Student: The target is a FAS1-like dehydratase domain-containing protein from Gordonia: MDSLVEGLSYAIDDVVVDPEHVAEFSAILGAPDDVVPPSYFNVVLMGVVREFVMSGAVPHHGVVHTAEAATYKRTLRLGEVVSTTLEVTTVRRRAGAVQVVTTTTVSAPDEPEIAVVTTTIAFEEEGAAADE

The starting nanobody, numbered sequentially along its chain, is: EVQLVESGGGLVQAGGFLRLSCELRGSTFEGYAMAWFRQAPGKEREFVAGMLDSADYAEFVKGRFTISRDNAKSTVYLQMSSLKPEDTAIYFCARGFFPFLSGADWFYDYWGRGTQVTVSS

Modelled complex:
Amino acid sequence: MDSLVEGLSYAIDDVVVDPEHVAEFSAILGAPDDVVPPSYFNVVLMGVVREFVMSGAVPHHGVVHTAEAATYKRTLRLGEVVSTTLEVTTVRRRAGAVQVVTTTTVSAPDEPEIAVVTTTIAFEEEGAAADE
Amino acid sequence: EVQLVESGGGLVQAGGFLRLSCELRGSTFEGYAMAWFRQAPGKEREFVAGMLDSADYAEFVKGRFTISRDNAKSTVYLQMSSLKPEDTAIYFCARGFFPFLSGADWFYDYWGRGTQVTVSS
Repeated sequence: MDSLVEGLSYAIDDVVVDPEHVAEFSAILGAPDDVVPPSYFNVVLMGVVREFVMSGAVPHHGVVHTAEAATYKRTLRLGEVVSTTLEVTTVRRRAGAVQVVTTTTVSAPDEPEIAVVTTTIAFEEEGAAADE
Repeated sequence: EVQLVESGGGLVQAGGFLRLSCELRGSTFEGYAMAWFRQAPGKEREFVAGMLDSADYAEFVKGRFTISRDNAKSTVYLQMSSLKPEDTAIYFCARGFFPFLSGADWFYDYWGRGTQVTVSS
């Protein structure tokens, strides 16, 4: 909880867009299996999100995803290897509630920020931790 | 090959109980969020319960269902009690990175094929 500050960041490189997994993921969505669906960006970003969550910066329950905004320059390509980042860009505490905005990026070699996803989450602070 | 295998569905009378199980095979289990979703005919898939190291529940099932996990068995469970006919659906197990209460299913990268739960009145 105390580790949640603006500017907190994580990075994971060498994330592979696995053709076999894309096919399985697309089948679940009912999407064509020869095109990487845009929602697959969430799959490649999973590592940095897990790093953020497992750091203890946010509680592991009672968290609501309230907003999402994404900008894509292109979709992912099968077999592509990308680099990912997550940065906590806003932390707002008001009346026992916490709002967090994270900015996650996906980059390919010599192609910065092929996707930028801004995610807003909210949760209640537990107990009598009112002095935060 | 990564697989999620659900079991424990079936036919039960209203007020009854069932325990669903979902085993993750071929991948790391510990450290990932596990969730149950359901889909009734003609309805959208909806979040039921999810767990990373502590549990979250959709409002409509709170107090009646308990999610738990056994990392040694790579298995997540849904203990269902006080079942109602409205709980009739195919129940899906999913693995993801965080069990948001808003229930968006795109946060999950692997899914099971589902198990049918039917609650008669």

Tutor: Every structure here is computed, and the effect of each sequence change is inferred from how a prediction rates the interface, with nothing measured.

Student: How would F97S change the binder's engagement with the target?

Tutor: It is predicted to weaken engagement greatly. Phe97, in the binder's CDR3 loop, rests against Met46 and Arg50 on a target helix. With serine, the complex has no reliable placement. A small polar side chain probably cannot replace the ring's greasy surface in this arrangement.

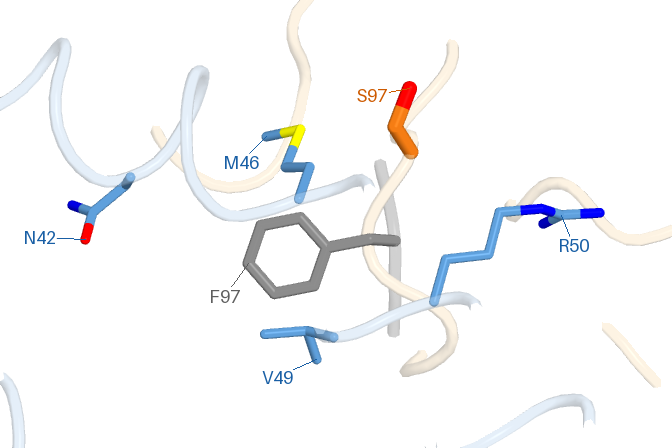
F97S near target Met46 and Arg50, with the old side chain gray, the new one orange and target residues blue. Dashes in these pictures mark polar contacts in a single prediction; the text follows the consensus of the predictions, so the two can differ.

Student: What happens to affinity when L52I, F100L and F107N are introduced together?

Tutor: Predicted affinity falls, so the start remains the running best. Leu52 in CDR2 touches target His60. In CDR3, Phe100 meets target Val63, His65 and Ile121, and Phe107 also meets His65. The variant's position is uncertain. Losing aromatic surface may matter, but no single substitution can be blamed.

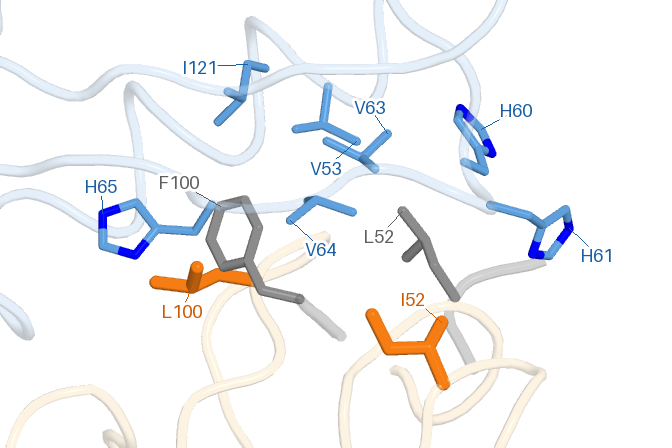
F100L and L52I with target His60, Val63, His65 and Ile121.

Student: What is the outlook for complex formation with D53T?

Tutor: It is predicted to be disfavoured. Asp53 in CDR2 lies against target His60 and hydrogen-bonds to it. Threonine is uncharged and branches near the backbone, so it may serve that histidine less well, though the model offers no dependable arrangement to check.

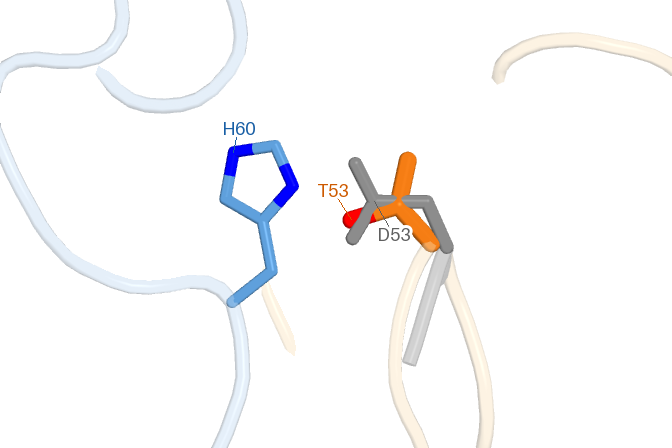
D53T laid onto the earlier design's pose, beside target His60.

Student: Any binding penalty from D56E?

Tutor: Yes, a predicted penalty. Asp56 in CDR2 touches target His61 and hydrogen-bonds to the backbone of Gly62. Glutamate keeps the charge, yet the binder's placement becomes doubtful. Its extra carbon may carry the acid group past its partner.

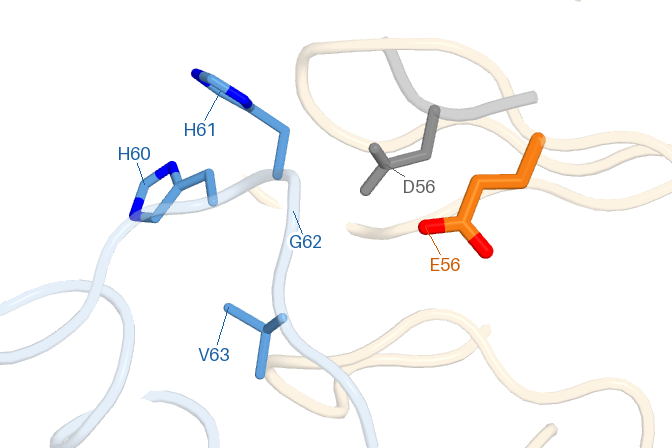
D56E by the target loop from His60 to Val63.

Student: How would Y32M, L52F and Y110S alter engagement?

Tutor: Modelled engagement becomes much weaker. Tyr32 in CDR1 leans on target Arg50, Leu52 on His60, and Tyr110 in CDR3 on His21. No trustworthy complex emerges. Aromatic rings suit the flat groups of arginine and histidine, so removing the tyrosines could be costly, but the effects are entangled.

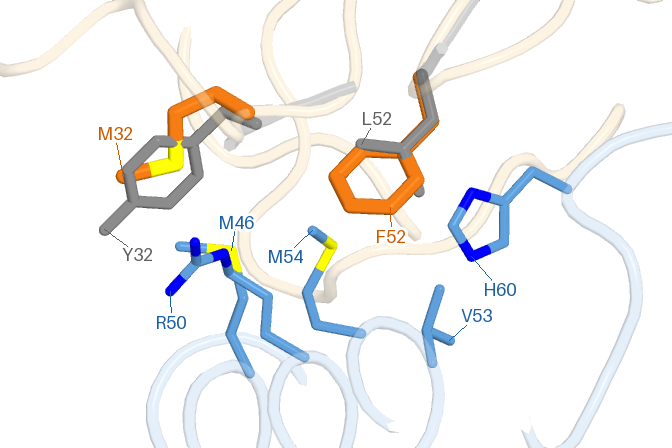
L52F and Y32M laid onto the earlier design's pose, with target Met46, Arg50, Val53 and His60.

Student: Where does affinity go with L52E, F100L and Y110F?

Tutor: It is expected to fall. The substitutions put a charge where leucine met target His60, shrink the side chain facing Val63, His65 and Ile121, and remove the hydroxyl from the ring beside His21. The new contacts cannot be read reliably, so the cause stays open.

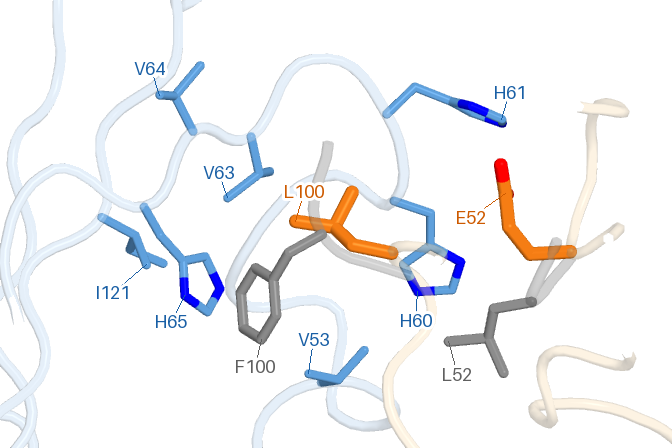
F100L and L52E with target His60, Val63, His65 and Ile121.

Student: What do you predict for complex formation with Y32L, F97K and F100L?

Tutor: It is strongly disfavoured in the model. The binder gives up rings that met target Met46 and Arg50 and the patch around Val63, and it finds no convincing position. Lysine might also be repelled by Arg50, although this design does not isolate that.

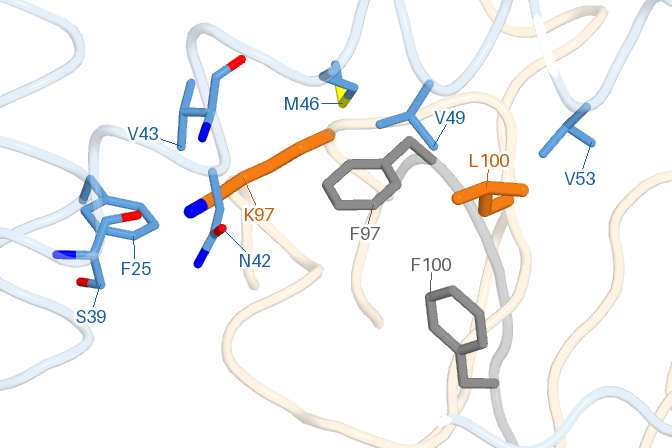
F100L and F97K laid onto the earlier design's pose, with target residues including Met46, Val49 and Val53.

Student: Is there a binding penalty from R95I, F97G and S102N?

Tutor: Yes, the prediction shows one. All are in CDR3, where Arg95 has no steady target contact, Phe97 covers target Met46 and Arg50, and Ser102 hydrogen-bonds to the backbone of His65. Placement is again unresolved. Lost contacts or an altered loop shape could be responsible.

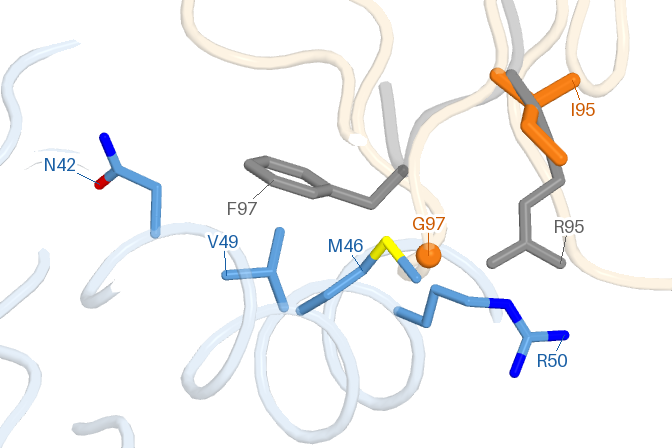
F97G and R95I laid onto the earlier design's pose, with target Asn42, Met46, Val49 and Arg50.

Student: How would F97S, F100W and G103P change engagement?

Tutor: They are predicted to strengthen it greatly, and this becomes the running best. The binder shifts. Trp100 keeps target Val63 and Ile121, leaves His65, and reaches the target's Val49, Phe52, Val53 and Val58, a hydrophobic pocket suited to a large ring. Ser97 retains Met46, while Pro103 makes no steady contact and may stiffen CDR3.

In CDR1, Thr28 and Glu30 now engage target Arg50, and Glu30 also touches Met54. The binder's Phe98 leaves Val53, and Phe107 leaves His65. Since F97S alone was harmful, its effect apparently depends on its companions, but the gain belongs to the set.

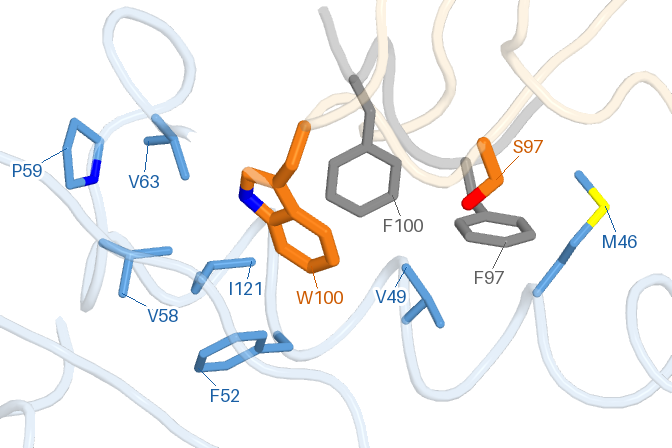
F100W and F97S with target Met46, Val49, Phe52, Val58, Val63 and Ile121.

Student: What happens to affinity when F107M is added to that design?

Tutor: Computed affinity falls sharply. In the shifted complex, Phe107 sits among target Phe25, Ser39, Asn42, Val43 and Met46. Methionine leaves the binder without a settled position. It is hydrophobic too, so its long, flexible shape may be the difficulty.

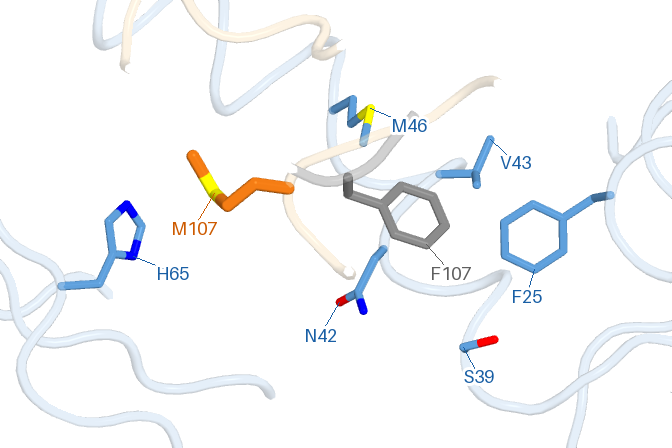
F107M among target Phe25, Ser39, Asn42, Val43 and Met46.

Student: And complex formation with G31T?

Tutor: It is predicted to be heavily disfavoured. Gly31 in CDR1 only grazes target Arg50, Val53 and Met54. Threonine hydrogen-bonds to Arg50 and touches Met54, but the binder's Thr28 loses Arg50, and Glu30 loses both Arg50 and Met54. The new side chain seems to gain its contacts by displacing its neighbours.

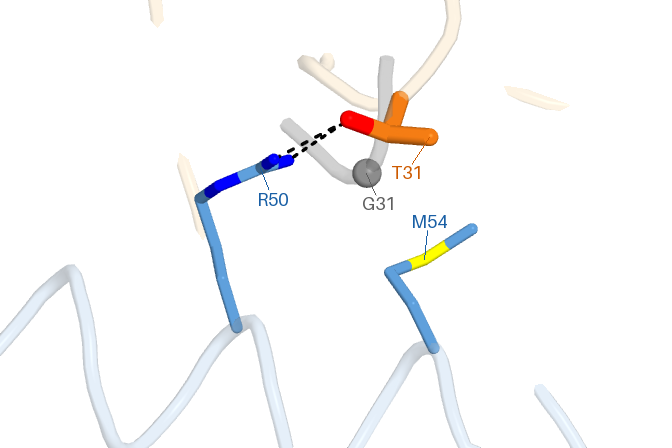
G31T beside target Arg50 and Met54.

Student: Any binding penalty from W100F, F107Y and D109F?

Tutor: Yes, a large one is predicted. The ring in the target's hydrophobic pocket shrinks, and the ring near Asn42 gains a hydroxyl. Asp109 in CDR3, which makes a backbone hydrogen bond to target His21 and touches Val43 and Met46, becomes bulky and nonpolar. Crowding is plausible, but the complex is too uncertain to locate the fault.

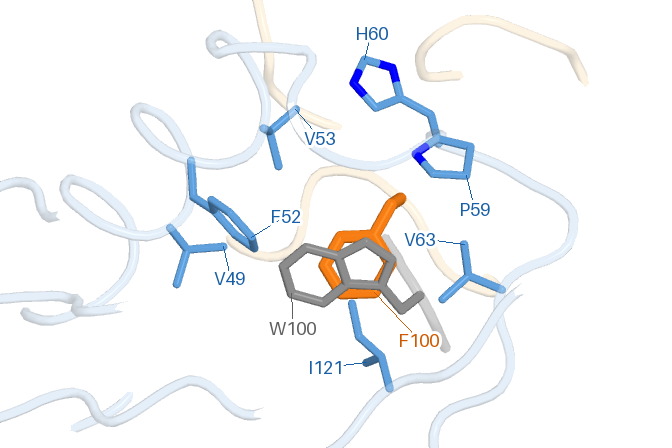
W100F laid onto the earlier design's pose, with target Val49, Phe52, Val53, Val63 and Ile121.

Student: How would F107T affect engagement?

Tutor: It strengthens modelled engagement, and we carry it forward as the running best. Thr107 keeps target Asn42, Val43 and Met46 while giving up Phe25 and Ser39. A compact, partly polar side chain may suit this mixed surface better than phenylalanine or methionine. The shrinking contact area does not itself explain the gain.

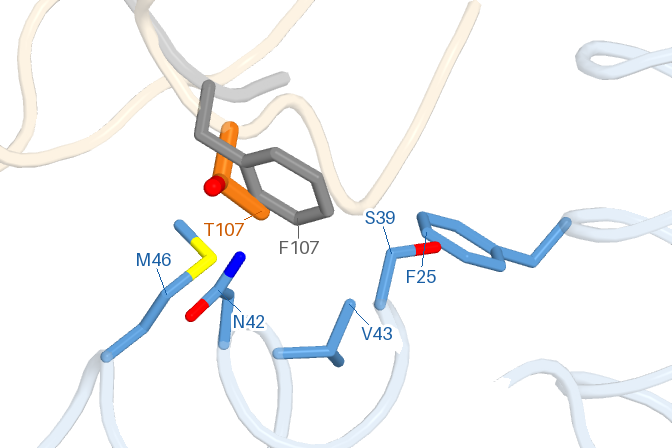
F107T with target Phe25, Ser39, Asn42, Val43 and Met46.

Student: What happens to affinity with L52F, S97G and W100F?

Tutor: Predicted affinity rises, giving a new running best. The binder's Phe52 keeps target His60 and adds Val53. Gly97 only brushes Met46, while neighbouring Phe98 gains Leu45 and Met46, perhaps using the freed room. Phe100 holds Val53, Val58, Val63 and Ile121 and adds His60, but loses the target's Phe52 and tryptophan's hydrogen bond to the Pro59 backbone. The binder's Asp53 also loses its hydrogen bond to His60.

Better nonpolar fit may outweigh those bonds, though credit cannot be divided. Each of these residues also appeared in an earlier losing combination, so such losses need not condemn every member.

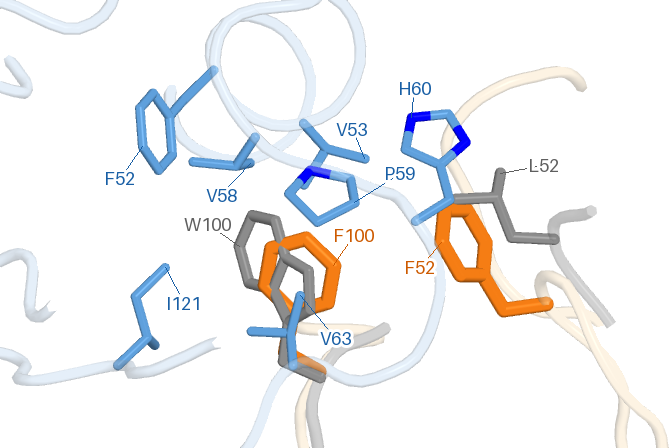
W100F and L52F with target Val53, Val58, His60, Val63 and Ile121.

Student: What do you expect for complex formation with Y32S?

Tutor: It is predicted to be disfavoured. Tyr32 covers target Met46 and Arg50, whereas serine scarcely reaches Arg50. The binder's Arg95 now lies near that like charge. Glu30 loses its backbone hydrogen bond to Arg50, Phe98 loses Leu45, and Thr107 loses Val43 while gaining a hydrogen bond to Asn42. The ring seems to support contacts beyond its own.

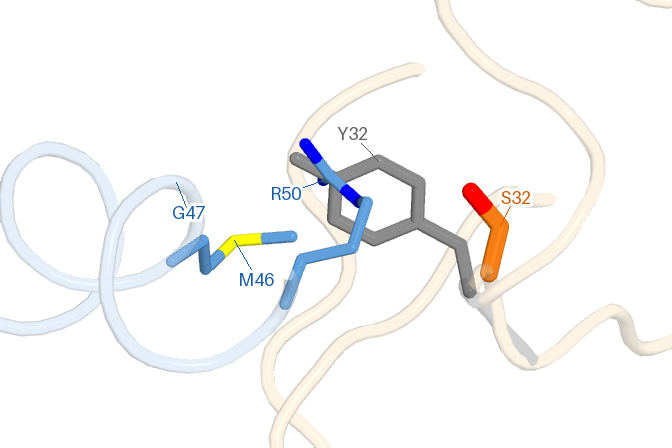
Y32S beside target Met46, Gly47 and Arg50.

Student: Any binding penalty from E30W, Y108M and D109W?

Tutor: Yes, a heavy one in the model. Glu30 engages target Arg50 and Met54, Tyr108 in CDR3 just skims Phe25, and Asp109 meets His21, Val43 and Met46. No credible arrangement survives. The tryptophans may be too bulky where the binder's backbone approaches closely, but none of these substitutions is tested alone.

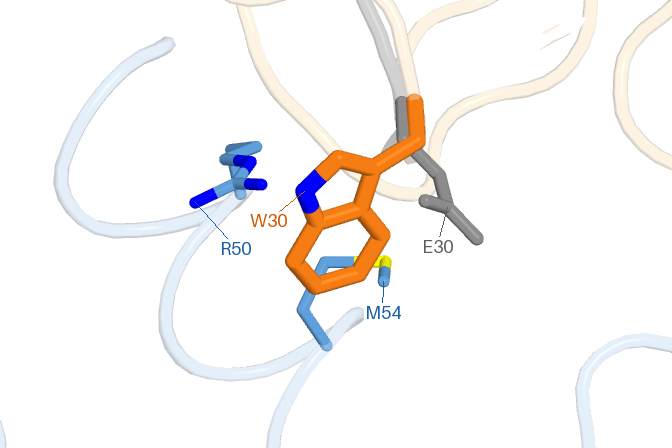
E30W laid onto the earlier design's pose, beside target Arg50 and Met54.

Student: How would G96P change engagement?

Tutor: It is expected to weaken engagement severely. Gly96 in CDR3 has only a faint contact with target Met46, yet proline leaves the binder's position undetermined. The loop may need backbone angles, or a tight space, that glycine accommodates best.

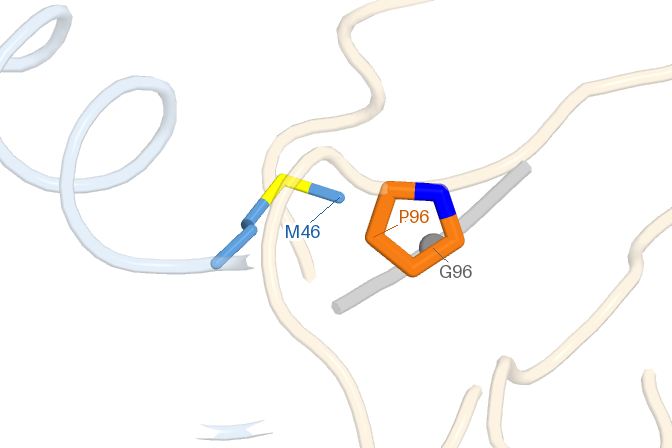
G96P laid onto the earlier design's pose, next to target Met46.

Student: What happens to affinity when G96V, L101N and Y110H are introduced?

Tutor: Predicted affinity drops steeply. Val96 has no steady target contact, Asn101 in CDR3 hydrogen-bonds to target His65 where leucine rested against it, and His110 stays on His21. The binder shifts, with Phe98 losing Leu45 and Phe100 losing Val58 and His60. Replacing Gly96 is a suspect, given the proline result, but it is not isolated here.

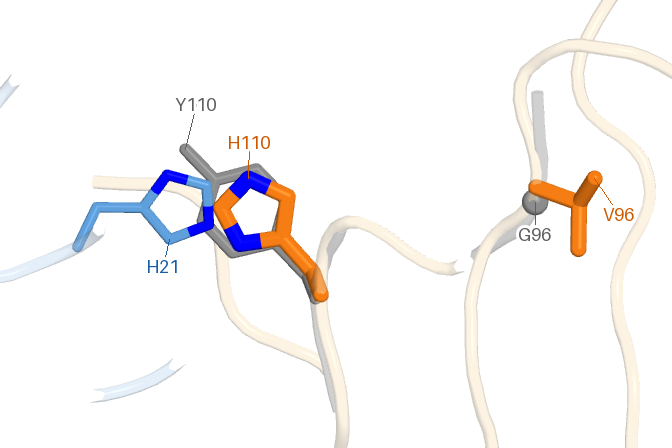
Y110H and G96V, with target His21.

Student: Which design is best overall?

Tutor: The one carrying L52F, F97G, G103P and F107T, with position 100 back at phenylalanine. It is predicted to bind far better than the start, with a confidently modelled interface.

Its sequence is: EVQLVESGGGLVQAGGFLRLSCELRGSTFEGYAMAWFRQAPGKEREFVAGMFDSADYAEFVKGRFTISRDNAKSTVYLQMSSLKPEDTAIYFCARGGFPFLSPADWTYDYWGRGTQVTVSS

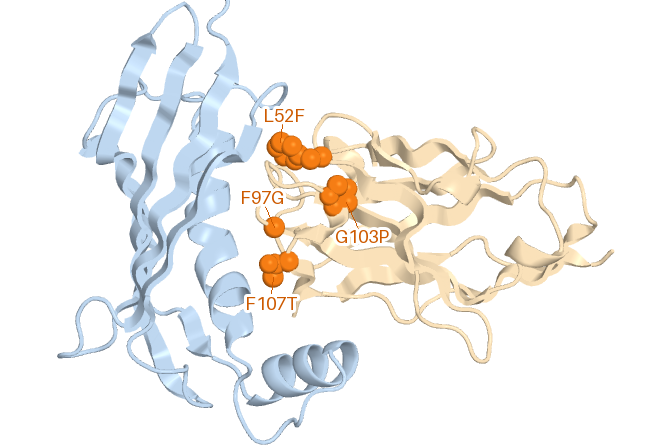
The final complex, with the target pale blue, the binder pale orange and side chains that differ from the start as orange spheres.

Student: What does this target want from a binder?

Tutor: The predictions favor aromatic rings on its hydrophobic surface. The binder's Phe98 meets target Asn42, Leu45, Met46 and Val49, and Phe100 meets Val53, Val58, His60, Val63 and Ile121, a pocket that also accepts tryptophan. Binder Pro99 and Phe52 help cover Val53, Phe52 and Asp53 flank His60, and Leu101 rests on His65.

Around target Arg50, they favor the binder's Tyr32, Thr28 and Glu30, with glycine at 31. On the other side, compact Thr107 and Asp109 meet target Val43 and Met46, Asp109 and Tyr110 engage His21, and framework Trp111 touches Ile28. Within CDR3, glycines at 96 and 97 and proline at 103 suit this arrangement, though the last two are supported only in combination.

The predictions argue against replacing Gly31 or Gly96, trimming Tyr32 or putting methionine at 107, and less certainly against bulky rings at 30 and 109. Above all, they discourage gaining a hydrogen bond at the expense of neighbouring contacts.